The starting design is a 119-residue nanobody that sits across a strand and adjoining loop of its target, the soluble scavenger receptor cysteine-rich domain-containing protein SSC5D from Percomorphaceae. Every structure and outcome here is computed, with nothing measured at the bench.

Target: KTPPMFNIWLRLFHGHTETVSDGVVRLVGGDTPWEGRVEVFHNGDWGTVCDDHWSQQHAEVVCRQLGYRGQAEVVLDGTFGEGVGLILLDDVRCEGTETSLLDCQHGIWGRTDCSHSEDVGVRCRGKTLSEYVDADT

Starting design: QVKLQESGGGLVQPGESLTLSCAVSVRISDFNFLGWYRQAPGKQREMVASINLAGTTNYLDSVKGRFTVSRDNTKNTVKLQMNSLKPEDTAIYYCNAVRHGYYGAEEYWGQGTQVTVSS

Computed backbone of the complex, before any changes:
């Protein structure tokens, strides 16, 4: 509910311009909005996630975080292309009940021996409800 | 508030071209999916063309080779170039955008612009 205090100064000076919060995920490279390479925002930048230990449980956490309620699929074959920049997460271990990817166990940010050929993707199912945009119409 | 406004629709004859434009009220560089849908009277809305964050495009089979989608991140616009128009392309065309944000996937729609190809 309350935004992180470390961004209060930025918001006051920029009039509450929209900034991406740490831990937000996005899906890149798919033909639809509900599929793509998983990217996570950390410390001001987007990065990718290595596919080590990924299973349907991890995919379900990512898809649930985005508001998709159907069965999720892990994509390991490079269908969505390789990302650029840092590979921010490796050794992610999800129980499957988490509400966000960062609630899963993970290693030190940016510490990995993976390459972008190992960037994980997902396919989500069960369309989101657009009411998450805001209440103002 | 994110607002999408289409323009460029109109009445044309078969074989002619139109360019639709969608002005987006915020920066589009981080939108995961930008696209165009259309809906003819009595028909289901269908995806016509899309462009994702990586720049990959996808098209409805019946418009491949005739329609081209593009994005201009500096002008925050999405365009649909429609060539060799046919009467069956007659529909309301809607701009669609999806951003993955703090509250999950956020989907936005424009109000639509009418394209009519005379029969």
């Amino acid at each position: 509910k309350t935004p992180p205090m470390f961004n209060i100064w930025l918001r006051l000076f920029h009039g509450h311009t929209e900034t991406v919060s740490d831990g937000v995920v996005r899906l890149v490279g798919g033909d639809t909005p509900w599929e793509g390479r998983v990217e996570v925002f950390h410390n001001g930048d987007w990065g990718t996630v290595c596919d080590d230990h990924w299973s349907q449980q991890h995919a379900e956490v990512v898809c649930r975080q985005l508001g998709y309620r159907g069965q999720a699929e892990v994509v390991l074959d490079g269908t969505f292309g390789e990302g650029v920049g840092l590979i921010l997460l490796d050794d992610v271990r999800c129980e499957g009940t988490e509400t966000s990817l960062l609630d899963c166990q993970h290693g030190i940010w940016g510490r990995t021996d993976c390459s972008h050929s190992e960037d994980v993707g997902v396919r989500c199912r069960g369309k989101t409800l657009s009411e998450y945009v805001d209440a103002d119409t | 508030q994110v607002k999408l406004q289409e323009s460029g629709g109109g009445l044309v004859q078969p074989g002619e071209s139109l360019t639709l434009s969608c002005a987006v009220s915020v920066r589009i560089s981080d939108f995961n999916f930008l696209g165009w849908y259309r809906q003819a009277p009595g028909k289901q809305r269908e995806m016509v063309a899309s462009i994702n964050l990586a720049g990959t495009t996808n098209y409805l089979d019946s418009v491949k080779g005739r329609f081209t989608v593009s994005r201009d991140n500096t002008k925050n616009t999405v365009k649909l170039q429609m060539n060799s128009l046919k009467p069956e392309d007659t529909a309301i065309y809607y701009c669609n955008a999806v951003r993955h944000g703090y509250y999950g996937a956020e989907e936005y729609w424009g109000q639509g612009t009418q394209v009519t190809v005379s029969s």

Numbering runs sequentially along each chain and follows no antibody scheme. In the binder's CDR1, Asn32 hydrogen-bonds to the backbone of target Leu27, and Phe33 covers the target loop from Asp31 to Pro33. In CDR2, Asn52, Leu53 and Asn58 line the target stretch from Arg26 to Asp31. CDR3 brings Val98, His100, Tyr102 and Ala105, extending the footprint to target Ser21, Leu66 and Tyr68. This design is the first reference for comparison.

The first mutant changes binder phenylalanine 33 to threonine and glutamate 107 to serine. Phe33 rests on target Asp31, Thr32 and Pro33, while Glu107 grazes target Ser130 and Val133. The variant is predicted to lose much of its affinity and is dropped. It has no reliable pose. Losing the ring may cost packing, but the two changes cannot be separated here.

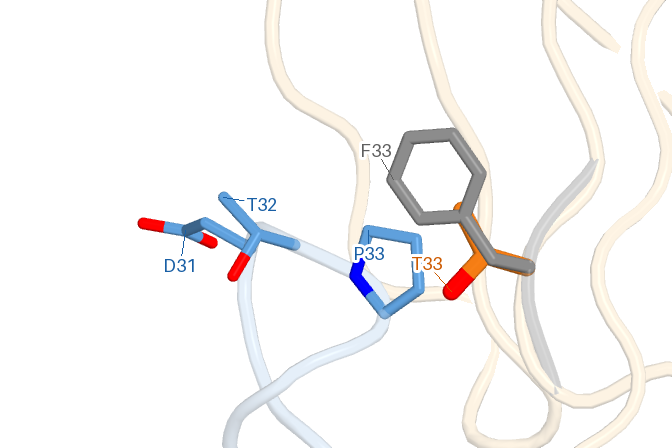
Phenylalanine 33 to threonine is overlaid on the reference pose, with the old side chain gray, the new one orange, and target Asp31, Thr32 and Pro33 blue. Each close-up shows one of several predicted models, with close polar atoms joined by dashes; the text counts only contacts that most of the models share.

Next, binder alanine 105 goes to isoleucine. Ala105 lies against target Tyr68 and shares a backbone hydrogen bond with target Leu66. This variant probably binds far less strongly, so alanine stays. Its placement is uncertain, but a bulky, branched side chain may keep the two backbones apart.

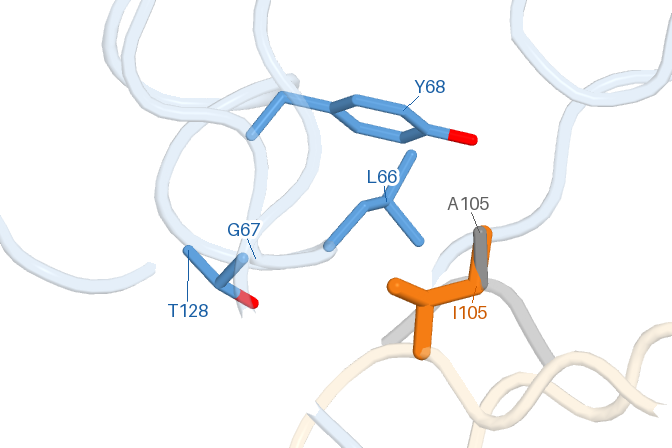
Alanine 105 to isoleucine is shown with target Leu66, Gly67, Tyr68 and Thr128.

Binder phenylalanine 33 to serine replaces the ring over target Asp31, Thr32 and Pro33. Applied alone, it yields a predicted looser binder, and the reference stands. No dependable pose emerges. A small polar side chain presumably cannot reproduce the broad contact an aromatic ring makes with proline.

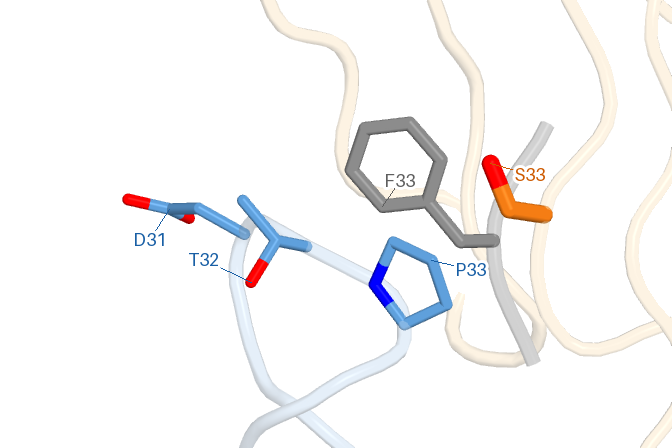
Phenylalanine 33 to serine is shown with target Asp31, Thr32 and Pro33.

Binder leucine 53 to tryptophan alters the residue lying on target Arg26 and Val28. The change is expected to weaken the complex and is not kept. The new contacts are unresolved, though the indole may be a poor fit against this strand.

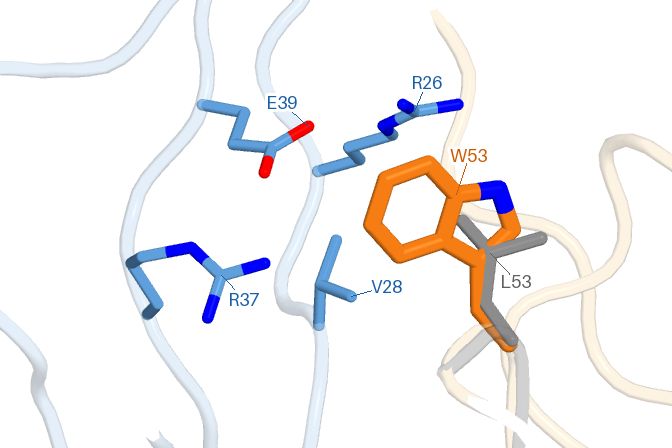
Leucine 53 to tryptophan is overlaid on the reference pose beside target Arg26, Val28, Arg37 and Glu39.

Another mutant pairs binder serine 50 to asparagine with leucine 53 to valine. Ser50 brushes target Asp31, and Leu53 meets target Arg26 and Val28. This form is modelled to grip much less tightly and is set aside. It finds no convincing placement. Valine may fall short of the strand, or asparagine may crowd the loop.

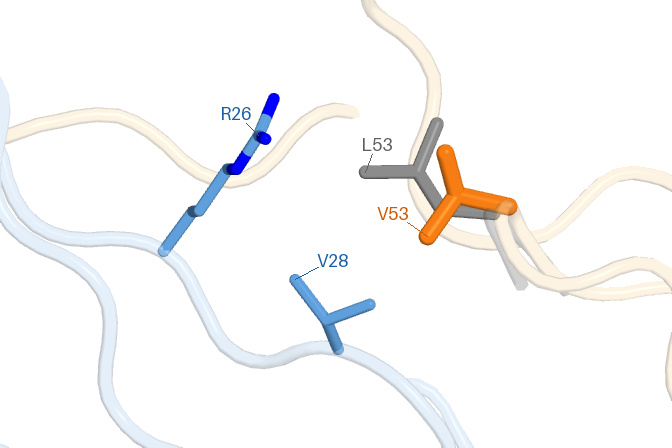
Leucine 53 to valine is overlaid on the reference pose beside target Arg26 and Val28.

Binder phenylalanine 33 to lysine puts a positive charge where the ring meets target Asp31, Thr32 and Pro33. The variant shows a large loss of predicted affinity, so Phe33 remains. Its pose is unreliable. Taken with serine, it suggests that this patch prefers a flat nonpolar face, despite the nearby aspartate.

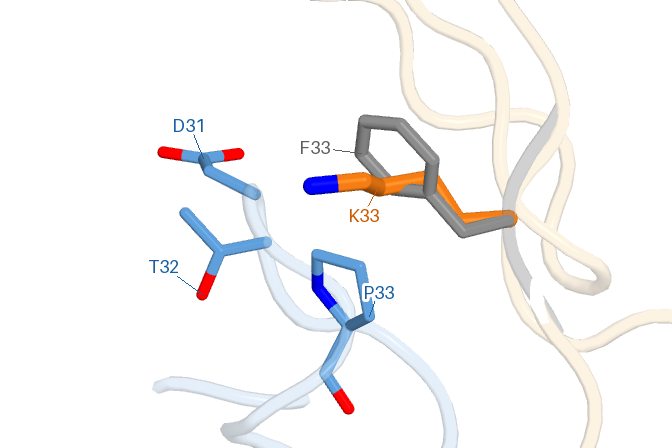
Phenylalanine 33 to lysine is overlaid on the reference pose beside target Asp31, Thr32 and Pro33.

Binder histidine 100 goes to lysine. His100 nestles against target Arg26, Leu27 and Leu66 and hydrogen-bonds to the target backbone at Leu27 and Pro33. The variant probably binds much less strongly and is discarded. It cannot be placed with confidence. Lysine likely fails to match the ring's hydrogen-bond geometry, and target Arg26 may repel it.

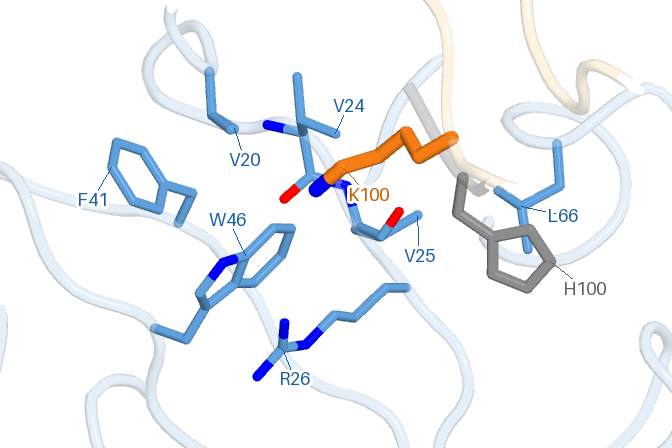
Histidine 100 to lysine is overlaid on the reference pose among target residues including Val24, Val25, Arg26 and Leu66.

Binder phenylalanine 33 to tyrosine comes with glycine 104 to asparagine. Phe33 covers target Asp31 through Pro33, and Gly104 skims target Gln65 and Leu66. Together the changes yield a looser binder in the prediction, and neither is kept. With no trustworthy pose, either the added hydroxyl or the new side chain at 104 could be responsible.

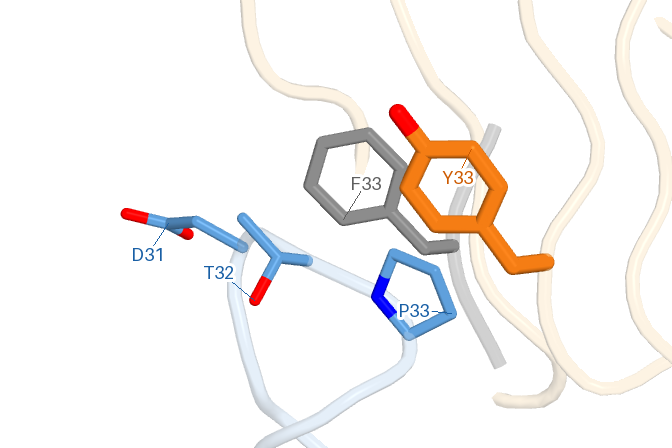
Phenylalanine 33 to tyrosine is shown with target Asp31, Thr32 and Pro33.

The next mutant changes binder asparagine 32 to histidine and tyrosine 102 to threonine. Asn32 bonds to the backbone of target Leu27, and Tyr102 leans on target Ser21. The pair is expected to weaken the complex, so the reference holds. The binding geometry is unclear, and the cost could come from disturbing either contact.

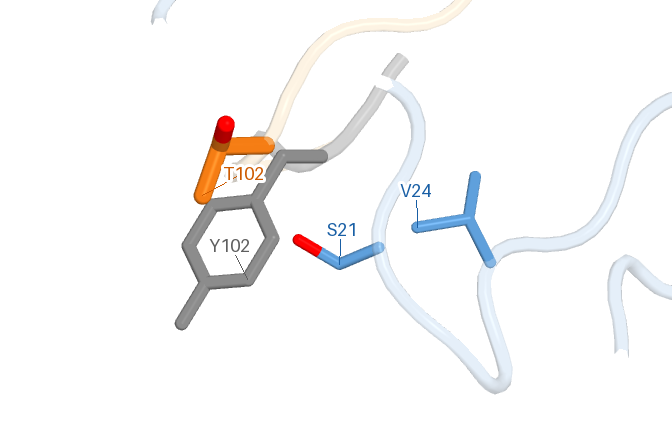
Tyrosine 102 to threonine is shown with target Ser21 and Val24.

Binder glutamate 107 to tryptophan replaces a residue that only just reaches target Ser130 and Val133. This form is predicted to grip more tightly and becomes the reference. Trp107 settles against target Pro33, Trp34, Ser130 and Glu131. The binder repositions, and its Asn32 loses the bond to target Leu27. The indole probably more than repays that loss by burying surface between the target's loop and a helix.

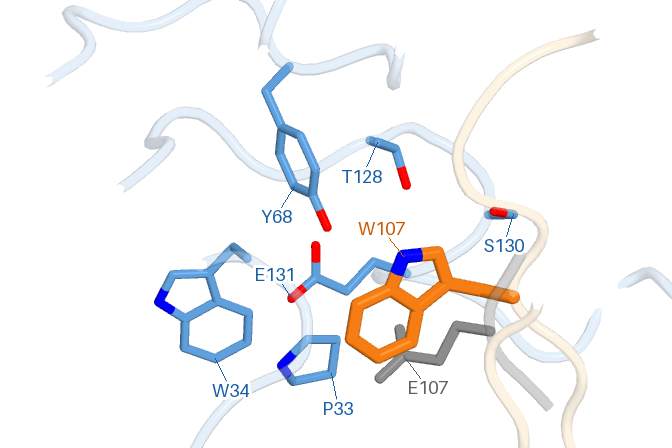
Glutamate 107 to tryptophan is shown with target Pro33, Trp34, Tyr68, Thr128, Ser130 and Glu131.

On that background, binder glycine 101 goes to aspartate and tyrosine 102 to asparagine. Both old residues lightly touch target Val24, and Tyr102 now only grazes target Ser21. The variant gains predicted affinity, and both changes carry forward. The pose moves again: Asn102 hydrogen-bonds to the backbone of target Thr19 and Ser21, and binder Asn32 recovers its bond to target Leu27. Asp101 still makes little contact with target Val24. The short amide at 102 seems suited to exposed loop backbone, although no mutant isolates its contribution.

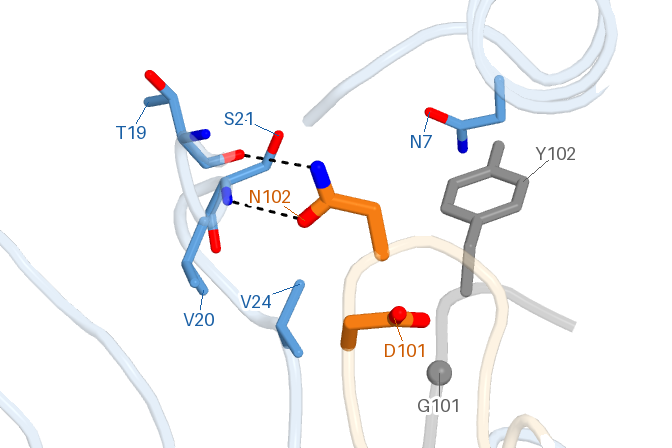
Tyrosine 102 to asparagine and glycine 101 to aspartate are shown with target Asn7, Thr19, Val20, Ser21 and Val24.

Binder histidine 100 to valine replaces the ring that still contacts target Arg26, Leu27 and Leu66 and bonds to the target backbone. The variant probably binds far less strongly, so His100 stays. No credible pose results. Valine's side chain cannot form hydrogen bonds, and together with lysine it suggests that the site needs both histidine's shape and its polar atoms.

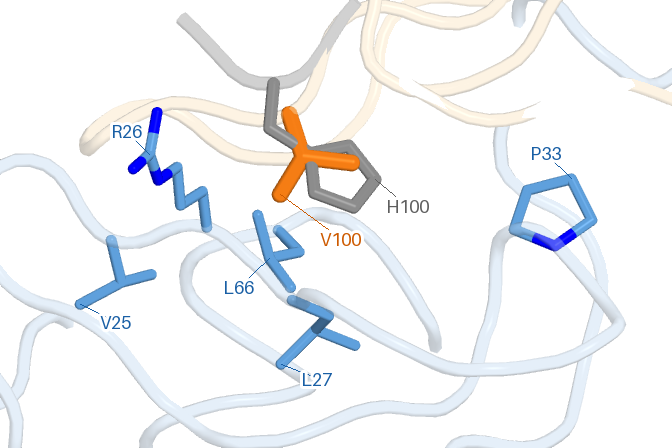
Histidine 100 to valine is overlaid on the reference pose beside target Val25, Arg26, Leu27, Pro33 and Leu66.

Binder glycine 104 to asparagine now appears alone, at a position in faint contact with target Gln65 and Leu66. It yields a much looser binder by computation and is rejected. The pose is undetermined, and glycine's sparse contacts do not explain so large an effect. CDR3 may need its backbone freedom, or there may be no room for a side chain.

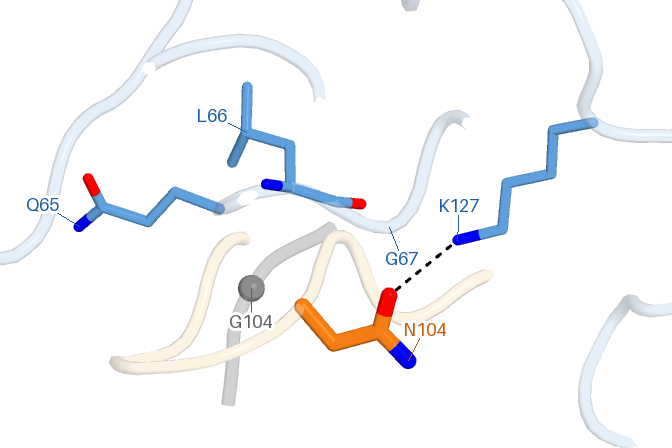
Glycine 104 to asparagine is shown with target Gln65, Leu66, Gly67 and Lys127.

Binder phenylalanine 33 to tryptophan is combined with asparagine 102 to isoleucine. Phe33 sits over target Asp31 through Pro33, and Asn102 bonds to the backbone of target Thr19 and Ser21. The combination is expected to weaken the complex greatly and is dropped. Its contacts cannot be assigned. Isoleucine lacks the bonding amide and tryptophan may be too large, but their shares of the loss are unknown.

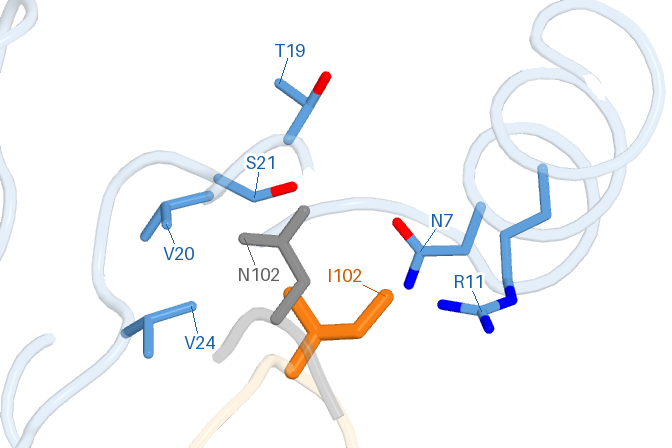
Asparagine 102 to isoleucine is shown with target Asn7, Arg11, Thr19, Val20, Ser21 and Val24.

Binder tyrosine 103 to tryptophan enlarges a ring that rests on target Arg11. This form is modelled to grip more tightly and becomes the reference. Trp103 itself merely brushes target Thr19, but neighbouring Asn102 now presses against that threonine and gains a hydrogen bond to target Ser21. Binder Asn32 again loses its bond to target Leu27. The benefit may therefore be indirect, through better seating of CDR3.

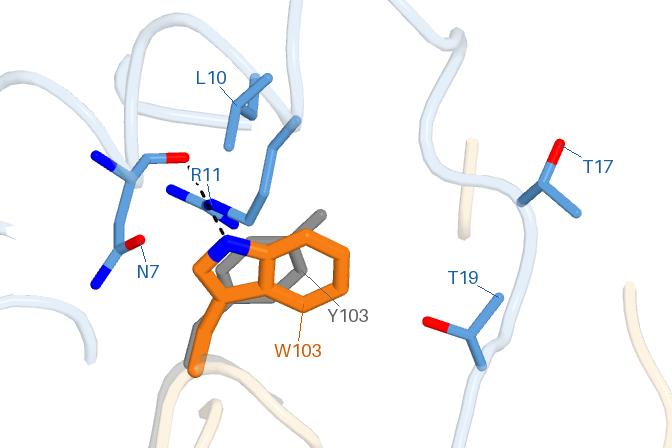
Tyrosine 103 to tryptophan is shown with target Asn7, Leu10, Arg11, Thr17 and Thr19.

The best design overall carries glycine 101 to aspartate, tyrosine 102 to asparagine, tyrosine 103 to tryptophan and glutamate 107 to tryptophan, all in CDR3. It is predicted to bind far better than the start, with moderate confidence in the modelled interface.

Final design: QVKLQESGGGLVQPGESLTLSCAVSVRISDFNFLGWYRQAPGKQREMVASINLAGTTNYLDSVKGRFTVSRDNTKNTVKLQMNSLKPEDTAIYYCNAVRHDNWGAEWYWGQGTQVTVSS

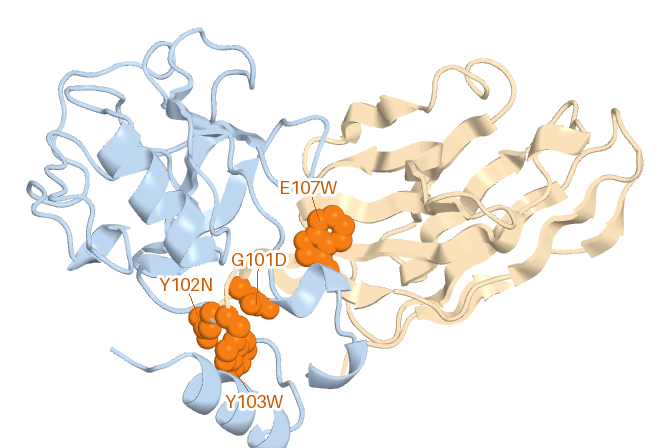
The whole final complex is shown with the target pale blue, the binder pale orange and the side chains that differ from the start as orange spheres.

Against this target, the predictions favor a closely fitted core. That means binder Phe33 over target Asp31 through Pro33, a medium aliphatic Leu53 on target Arg26, His100 bonding to the backbone of target Leu27, and a small Ala105 pairing backbones with target Leu66. Around that core they favor a large aromatic at binder 107, spanning target Pro33, Trp34, Ser130 and Glu131. They also favor a short amide at binder 102, flanked by Asp101 and Trp103, to engage the target loop from Thr19 to Ser21. The hydrogen bond from binder Asn32 appears dispensable.

In the binder, the predictions argue against small polar or positive residues at 33, tryptophan at 53, lysine or valine at 100, asparagine in place of Gly104, and branched bulk at 105.